A nanobody against the methyltransferase CbiT

The surface this nanobody covers is a lysine-rich helix and the loops beside it, where charged side chains mix with hydrophobic ones. It belongs to CbiT, a subunit of bacterial precorrin-6Y C5,15-methyltransferase (decarboxylating).

Target sequence: MSKNNWIYRTPGIPDDFFIRGKIPMTKEEVRVITLTKARIKRDNIIWDIGAGTGSISVEAAFQADQGSVYAIEKENKGVELIRKNKLKFGLDNIEIIYGKAPEVLNSLPPFDRAFIGGSGGSLREILELSNKKLKPGGRIVINAITLNTINTIYSLNEILPDLSFEIVDFITVNVSRIRKVKQFQMWQALNPVYIITMERG

Starting nanobody sequence: EVQLVESGGGVVQPGGSLRLSCAASGSSISRFDLYWYRQAAGIERELIATIASDGIIGYVDSVKGRFTISRDNSENTMYLQMNSLRAEDTGLYYCAADGFVDDEDYEYWGQGTLVTVSS

Predicted structure:
Amino acid sequence: MSKNNWIYRTPGIPDDFFIRGKIPMTKEEVRVITLTKARIKRDNIIWDIGAGTGSISVEAAFQADQGSVYAIEKENKGVELIRKNKLKFGLDNIEIIYGKAPEVLNSLPPFDRAFIGGSGGSLREILELSNKKLKPGGRIVINAITLNTINTIYSLNEILPDLSFEIVDFITVNVSRIRKVKQFQMWQALNPVYIITMERG
Amino acid sequence: EVQLVESGGGVVQPGGSLRLSCAASGSSISRFDLYWYRQAAGIERELIATIASDGIIGYVDSVKGRFTISRDNSENTMYLQMNSLRAEDTGLYYCAADGFVDDEDYEYWGQGTLVTVSS
Repeated sequence: MSKNNWIYRTPGIPDDFFIRGKIPMTKEEVRVITLTKARIKRDNIIWDIGAGTGSISVEAAFQADQGSVYAIEKENKGVELIRKNKLKFGLDNIEIIYGKAPEVLNSLPPFDRAFIGGSGGSLREILELSNKKLKPGGRIVINAITLNTINTIYSLNEILPDLSFEIVDFITVNVSRIRKVKQFQMWQALNPVYIITMERG
Repeated sequence: EVQLVESGGGVVQPGGSLRLSCAASGSSISRFDLYWYRQAAGIERELIATIASDGIIGYVDSVKGRFTISRDNSENTMYLQMNSLRAEDTGLYYCAADGFVDDEDYEYWGQGTLVTVSS
């Protein structure tokens, strides 16, 4: 009866170690960078908005082993996967929140860190609510793949001038992976991901 | 296709033990993640234990230390050893298996076996 089914201190659980389904999952390399940008402390309260399979939530929960992760997911199949992965990795500090952001976020405690992997077109409203709940020195890390999301981020000063947090990092991550096709090994480029880090000073 | 059939349920006194089996047919279970669920009357089905295809095991707190999940891939069977049974363990116990192949979900369920813990 092991308390922790992952014994390593660094993030980067291989994708195949997660219980997966027909729900997108953040690839290992992007997940590691995303977690690193968050600057997680052991006692942090963390929101994982659009948690999907729960891979970010699981890795964050290992890092914040004296804190809590609130995994927010609107799809029932995603909630099932988060529950299965929580159980597989033996984590007791993940609370699964079934519902759509931003509506379900109002009842959550103030947070130190948030991950936004999917906003369902509600990024503006999520950031507006986050302005009320993000603790001093806190961080929000956004993974974006669509131009709509990037446009919202770019326009933040115009559309939400009252935000007390600012962009401190904005990168694109491109990963290519060797894939076997018949007898050949070929590079396969994965979709690029933008990682935007915001911080309350 | 995979068919799952549970067995081993029955009536037992508090503090007693039961061993549930989940026999699979149709395909090997070696590549599937396997689960036990239980459902008390009037309550939603609850995930209580998992044994993943890579051998990693997880339990909910209410059964940890009392229940042991295992799998025998050569017999195509999963087991749940239930010790120190309590009245609140009464319910219908389901085994389940899932897999994800070629971007499609596969999910299989047994029909359940009844466990009654009563004096």

All structures and binding effects described here are computed predictions, not laboratory measurements. Residues are numbered sequentially along each chain, without an antibody numbering scheme. Every change is in the binder, and each mutant is built from and compared with the running best, initially the starting design.

Binder Asp54 forms a salt bridge with target Lys88, the Ile57 backbone hydrogen-bonds to target Asn5, and Asp105 hydrogen-bonds to the backbone of target Lys22. What do D54G, I57T and D105N do together?

Prediction: Predicted affinity is far lower, and the mutant cannot be placed reliably on the target. Removing two negative charges that face lysines is a plausible cause.

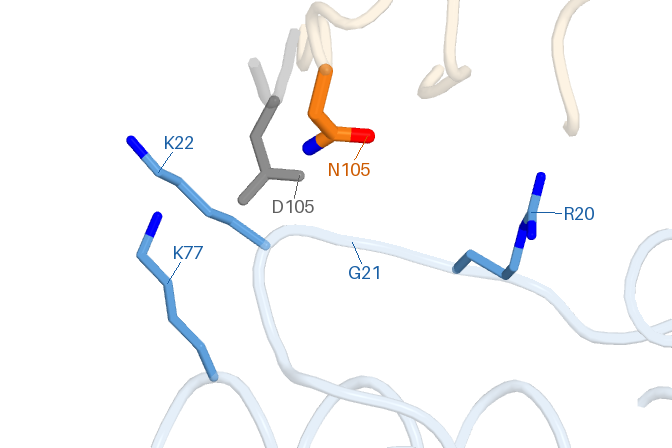
D105N is overlaid on the starting pose near target Arg20, Gly21, Lys22 and Lys77, with the old side chain gray, the new orange and target residues blue. The close-ups each come from a single predicted structure, whose polar contacts are dashed; the text counts only contacts that most of the models share.

Binder Phe32 has no steady contact, Asp33 grazes target Ile19, and Phe100 lies against the target loop of Arg20, Gly21 and Lys22. What follows from F32Y, D33N and F100Y?

Prediction: This mutant has far higher predicted affinity and becomes the running best. All three positions keep their contact patterns, while binder Leu47 gains contact with target Arg83 and binder Glu104 loses its salt bridge to target Lys22. These shifts do not clearly explain the gain, and no single change can be credited.

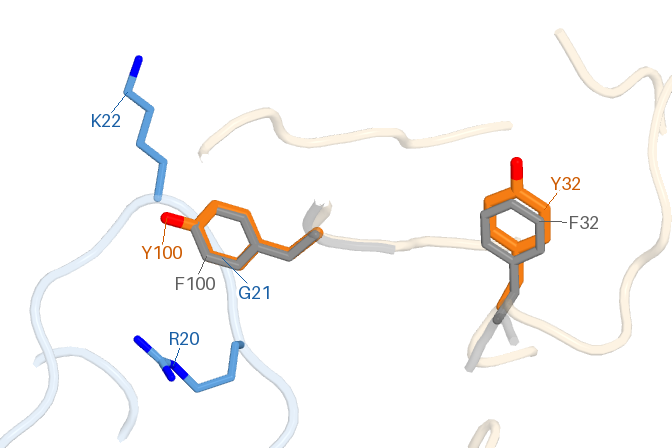
F100Y and F32Y are shown with target Arg20, Gly21 and Lys22.

Binder Asp103 only brushes target Lys22. Does reversing its charge with D103K matter?

Prediction: Predicted affinity is about the same, so the change is not kept. Lys103 also just brushes the lysine, and binder Glu104 regains its salt bridge there. Position 103 seems peripheral.

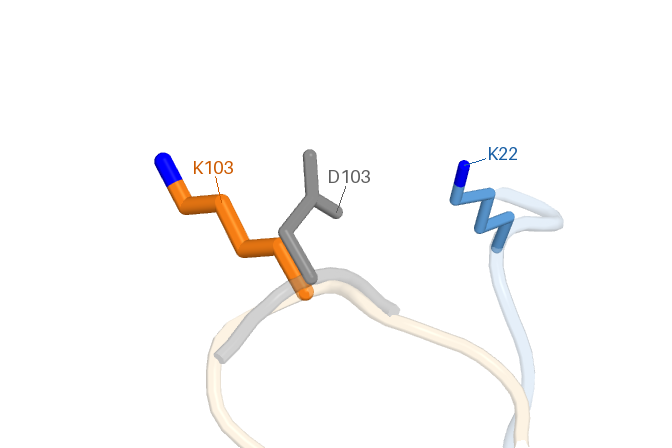
D103K is shown with target Lys22.

Binder Tyr35 rests against target Ile19 and Lys84, while Tyr100 and Asp105 hold the target's Lys22 loop. How does a mutant with Y35V, Y100Q and D105W fare?

Prediction: Its predicted affinity is much lower. Val35 hardly reaches Lys84 and Gln100 has no steady contact, although Trp105 covers the loop. The lost aromatic packing and backbone hydrogen bond probably outweigh gains elsewhere, including a hydrogen bond from binder Tyr37 to target Glu80.

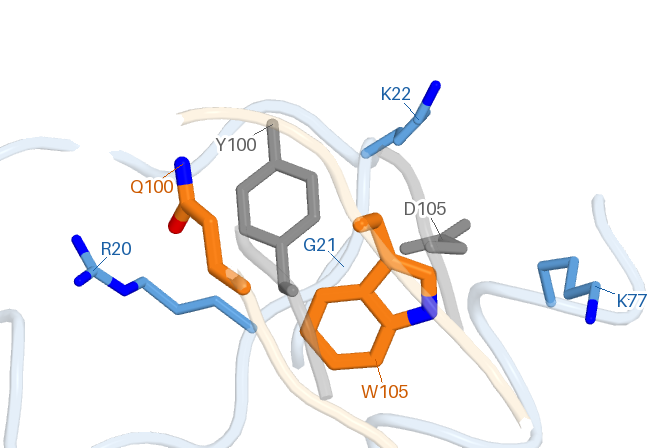
D105W and Y100Q are shown with target Arg20, Gly21, Lys22 and Lys77.

Binder Asn33 grazes target Ile19, Ile57 now skims target Lys3, Asn5 and Lys88, and Asp105 bonds to the target backbone. What about N33D, I57L and D105P?

Prediction: Far lower predicted affinity results, with no dependable binding position. Proline cannot make aspartate's side-chain hydrogen bond and may distort the binder's CDR3 loop, though its effect is not isolated.

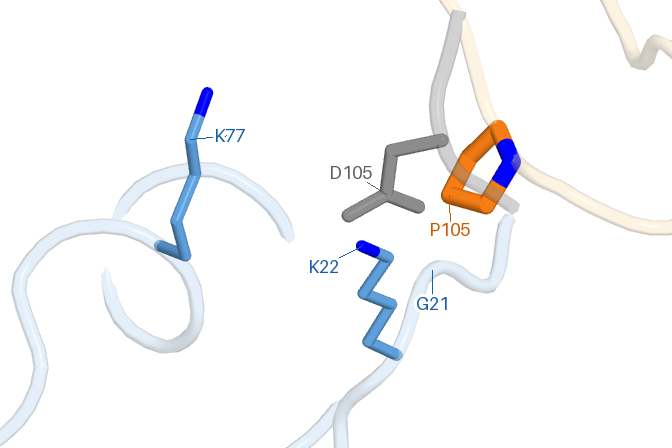
D105P is shown with target Gly21, Lys22 and Lys77.

Binder Tyr35 contacts target Ile19 and Lys84, Gly58 just reaches target Leu87, and Asp105 meets target Gly21 and Lys22. What happens with Y35E, G58H and D105N?

Prediction: Predicted affinity is far lower and the new contacts are uncertain. The missing aromatic ring, added bulk at 58 and lost charge at 105 could each contribute.

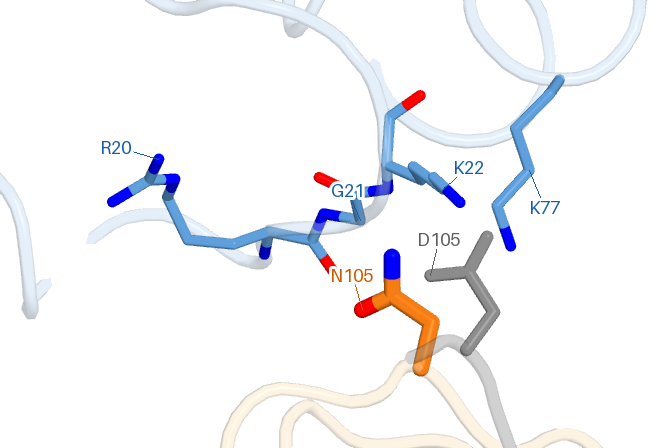
D105N is overlaid on the earlier pose near target Arg20, Gly21, Lys22 and Lys77.

Binder Asp54 and Asp98 form salt bridges with target Lys88 and Lys84 respectively, and Ile56 leans on target Asn5 and Lys88. What is the effect of D54A, I56Y and D98Y?

Prediction: The mutant is much lower in predicted affinity, and no trustworthy complex emerges. Neither alanine nor tyrosine offers lysine a negative charge, so the loss of both bridges is a likely reason.

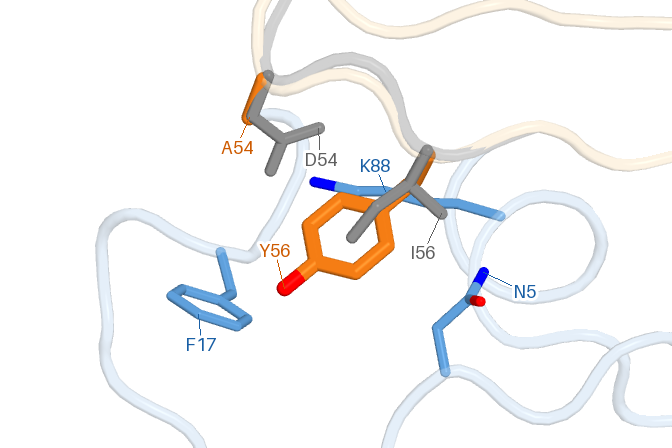
I56Y and D54A are overlaid on the earlier pose near target Asn5, Phe17 and Lys88.

Binder Thr50 sits against target Leu87, Ile57 skims target Lys3, Asn5 and Lys88, and Asp98 pairs with target Lys84. Where do T50W, I57E and D98Q lead?

Prediction: They give far lower predicted affinity and an unresolved binding position. Tryptophan may crowd Leu87, while neutral glutamine cannot keep the salt bridge.

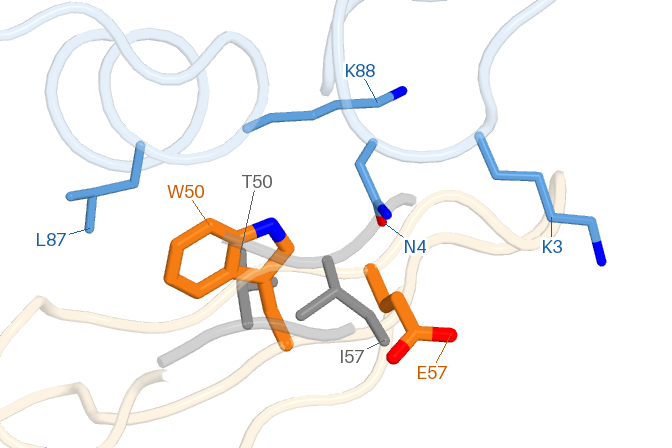
T50W and I57E are shown with target Lys3, Asn4, Leu87 and Lys88.

Binder Asp54 pairs with target Lys88, Asp105 bonds to the target's Lys22 backbone, and Glu107 lies near the like-charged target Glu80. How do D54E, D105E and E107R compare?

Prediction: Predicted affinity is lower. Glu54 keeps its bridge, and Glu105 bridges to target Lys77 but loses the backbone bond. Arg107 pairs with Glu80 yet approaches the positive target Lys84. That repulsion and the lost hydrogen bond may cost more than the new pairs return.

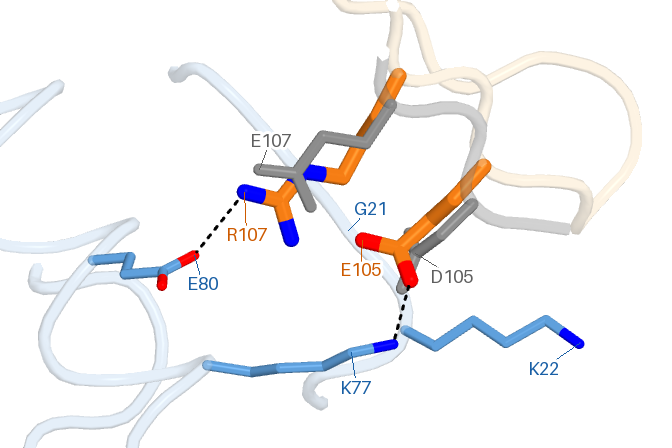
D105E and E107R are shown with target Gly21, Lys22, Lys77 and Glu80.

Binder Thr50 contacts target Leu87, Ile56 contacts target Asn5 and Lys88, and Asp103 brushes target Lys22. What comes of T50Y, I56S and D103W?

Prediction: Affinity is predicted to be much lower, with no reliable placement. A ring at 50 may again be too large, and serine offers less packing surface than isoleucine.

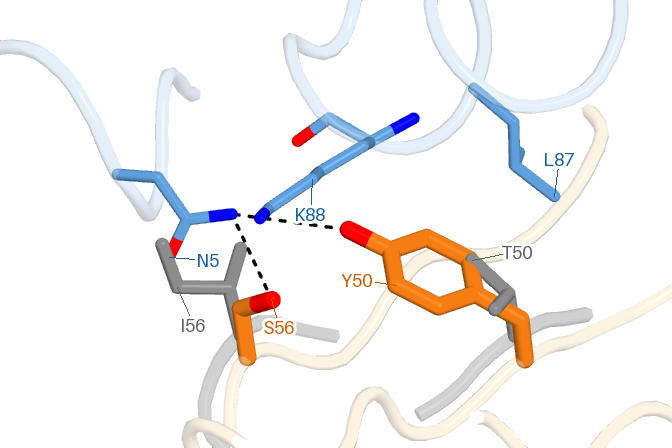
T50Y and I56S are shown with target Asn5, Leu87 and Lys88.

Binder Ser53, in CDR2, makes no lasting contact with the target. What does S53N do?

Prediction: It leaves predicted affinity essentially unchanged and is not carried forward. Asn53 makes no lasting contact either, which probably explains why this polar swap is tolerated.

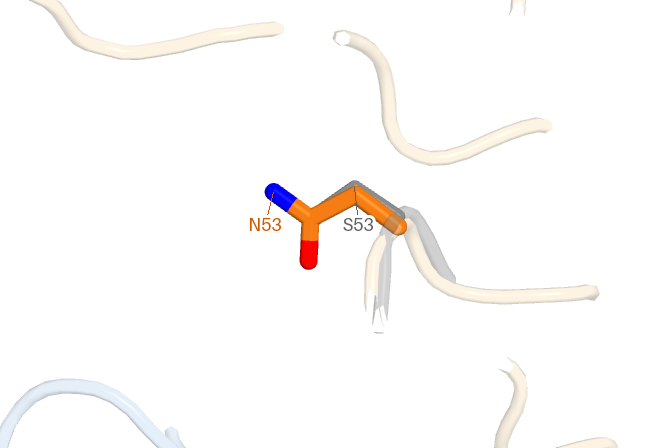
S53N is shown, with no target residue close enough to draw.

Binder Gly58 grazes target Leu87, while Tyr100 and Asp105 lie along the target's Lys22 loop. What should be expected of G58I, Y100N and D105E?

Prediction: Predicted affinity is far lower, and the complex is too uncertain for its contacts to be read. Bulk at 58, a lost ring at 100 and a longer acid at 105 are all possible causes.

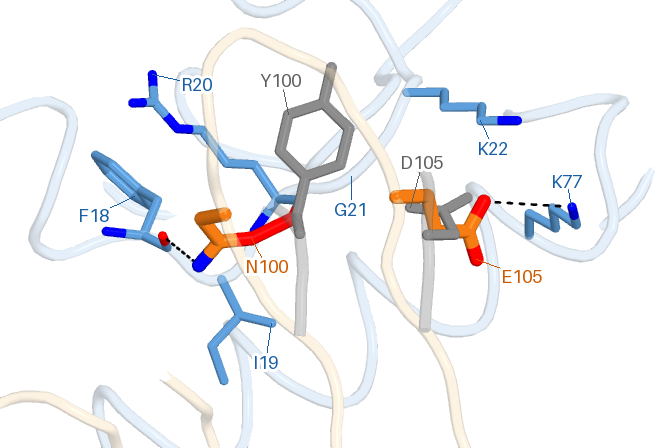
D105E and Y100N are shown with target Phe18 through Lys22 and Lys77.

Binder Gly58, in CDR2, has no side chain and only light contact with target Leu87. What does G58Y do alone?

Prediction: This one change makes predicted affinity far lower. Tyr58 presses against target Leu87, Lys88 and Gly90, but binder Leu47 loses contact with target Arg83, and binder Thr50 with Leu87. The ring seems to wedge its neighbors away from the helix.

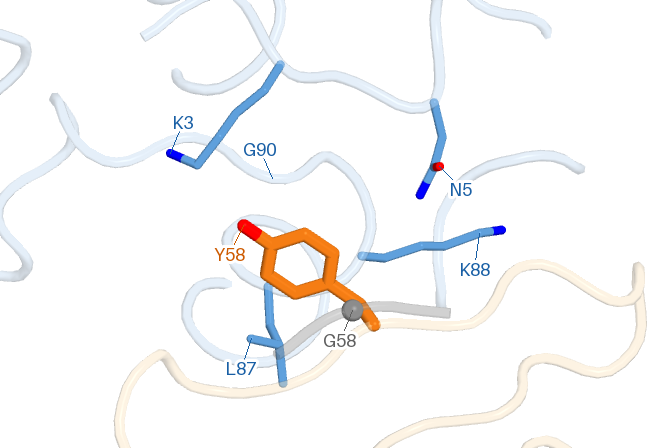
G58Y is shown with target Lys3, Asn5, Leu87, Lys88 and Gly90.

G58Q gives the same glycine beside target Leu87 a flexible, polar side chain. How does it fare?

Prediction: Here too predicted affinity is far lower. Gln58 contacts target Leu87 and Lys88, and binder Glu107 gains a bridge to target Lys77, but binder Val60 comes off Leu87. Similar outcomes from such different side chains suggest that the fit depends on glycine's small size or backbone freedom.

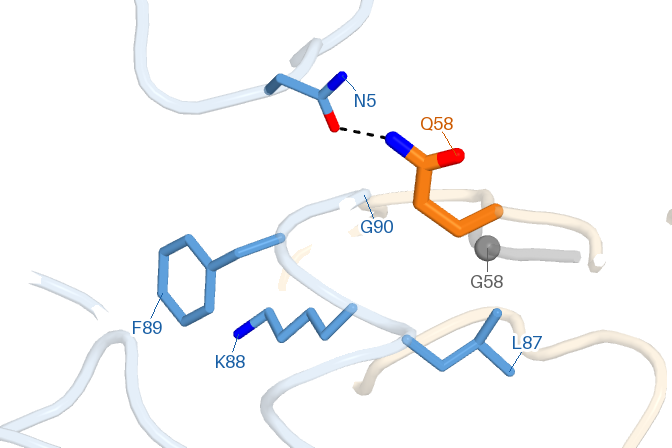
G58Q is shown with target Asn5 and Leu87 through Gly90.

Binder Asn33 grazes target Ile19, Asp98 pairs with target Lys84, and Asp105 bonds to the target's Lys22 backbone. What results from N33L, D98W and D105Y?

Prediction: The mutant has much lower predicted affinity and no settled position on the target. Two short acids become bulky aromatics, probably sacrificing both the salt bridge and the backbone bond.

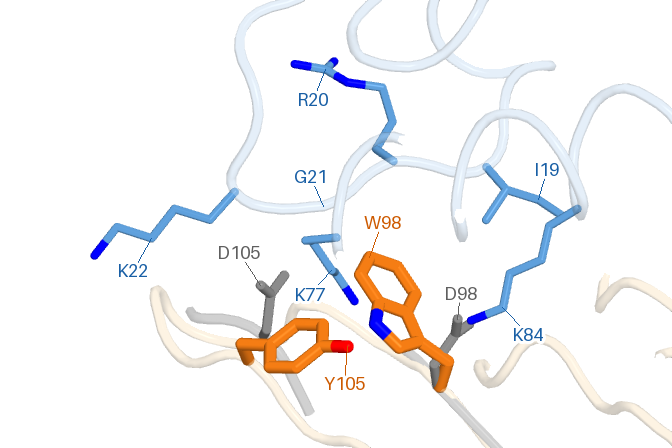
D105Y and D98W are overlaid on the earlier pose near target Ile19 through Lys22, Lys77 and Lys84.

Binder Gly99 sits in CDR3 between Asp98 and Tyr100, without a steady target contact of its own. What does G99R do?

Prediction: Predicted affinity is higher, and this mutant becomes the running best. Arg99 has no steady contact either, so contacts do not explain the gain. Replacing a flexible glycine may steady the loop that presents its two neighbors.

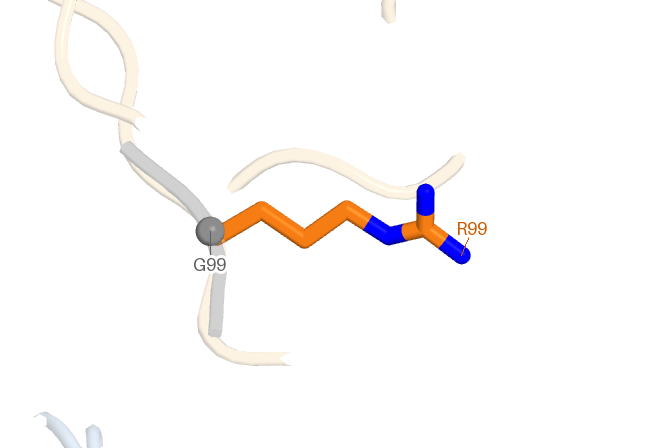
G99R is shown, with no target residue near enough to draw.

Binder Tyr100 covers the target's Lys22 loop, Asp105 bonds to that loop's backbone and now bridges to target Lys77, and Glu107 skims target Lys77 and Lys84. What about Y100R, D105Y and E107Y?

Prediction: Together they make predicted affinity far lower. Arg100 hydrogen-bonds to the target's Gly21 backbone but sits against the like-charged target Arg20. Tyr105 trades aspartate's two polar links for a hydrogen bond to target Lys84, Tyr107 has no steady contact, and binder Tyr37 bonds to target Glu80. The new hydrogen bonds apparently cannot offset the poorer charge match.

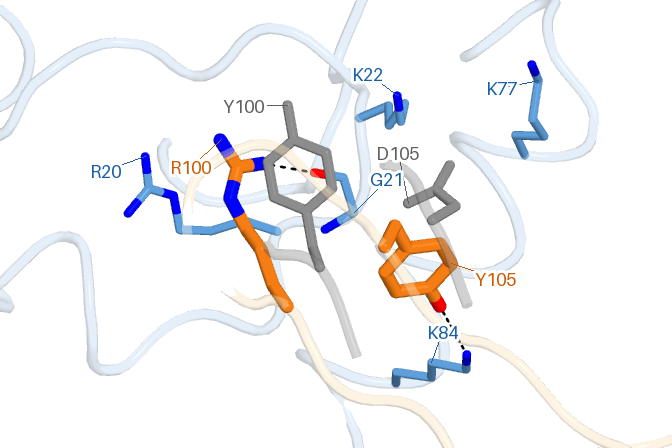
D105Y and Y100R are shown with target Arg20, Gly21, Lys22, Lys77 and Lys84.

Binder Ile56, in CDR2, leans on target Asn5 and Lys88. What does I56Y do by itself?

Prediction: Predicted affinity stays about level, so isoleucine is retained. Tyr56 keeps the Lys88 contact and exchanges Asn5 for target Phe89, seemingly an even trade. This suggests that D54A and D98Y were the costly part of the earlier mutant containing I56Y, although that mutant lacked Arg99.

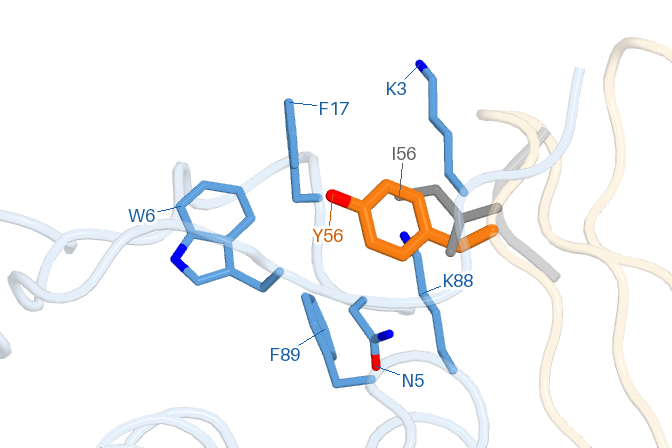
I56Y is shown with target residues including Asn5, Trp6, Lys88 and Phe89.

The best design overall carries F32Y, D33N, G99R and F100Y. Its predicted affinity is far higher than that of the start, and its interface is modelled with confidence.

Final sequence: EVQLVESGGGVVQPGGSLRLSCAASGSSISRYNLYWYRQAAGIERELIATIASDGIIGYVDSVKGRFTISRDNSENTMYLQMNSLRAEDTGLYYCAADRYVDDEDYEYWGQGTLVTVSS

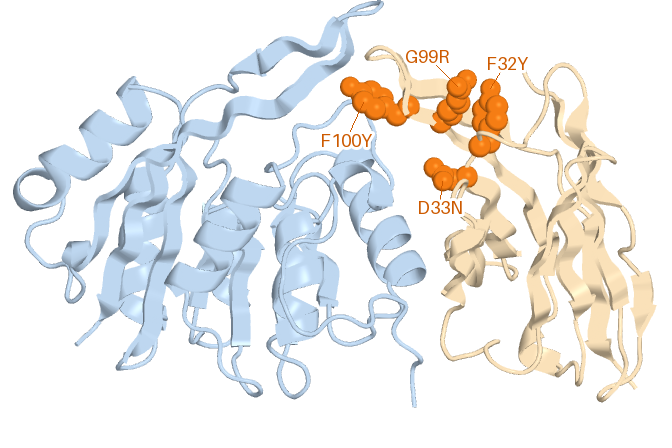
The whole final complex is shown with the target pale blue, the binder pale orange and side chains that differ from the start as orange spheres.

The predictions favor a binder that meets this target's lysines with acids: Asp54 for target Lys88, Asp98 for target Lys84, and Asp105 for target Lys77 and the Lys22 backbone. They also favor aromatic rings at binder position 35, against target Ile19 and Lys84, and at 100, along the target's Arg20 to Lys22 loop. These preferences are inferred from contacts and from mutants with several changes at once.

Around target Leu87, the predictions favor a close fit from binder Leu47, a small Thr50, Val60 and, on the most direct evidence, Gly58. Binder position 56 accepts isoleucine or tyrosine, 53 and 103 tolerate the single changes tried, and arginine is preferred to glycine at 99. The things to avoid are bulk at 50 or 58, removal of the lysine-facing acids or the two rings, and positive charge right beside target Arg20 or Lys84.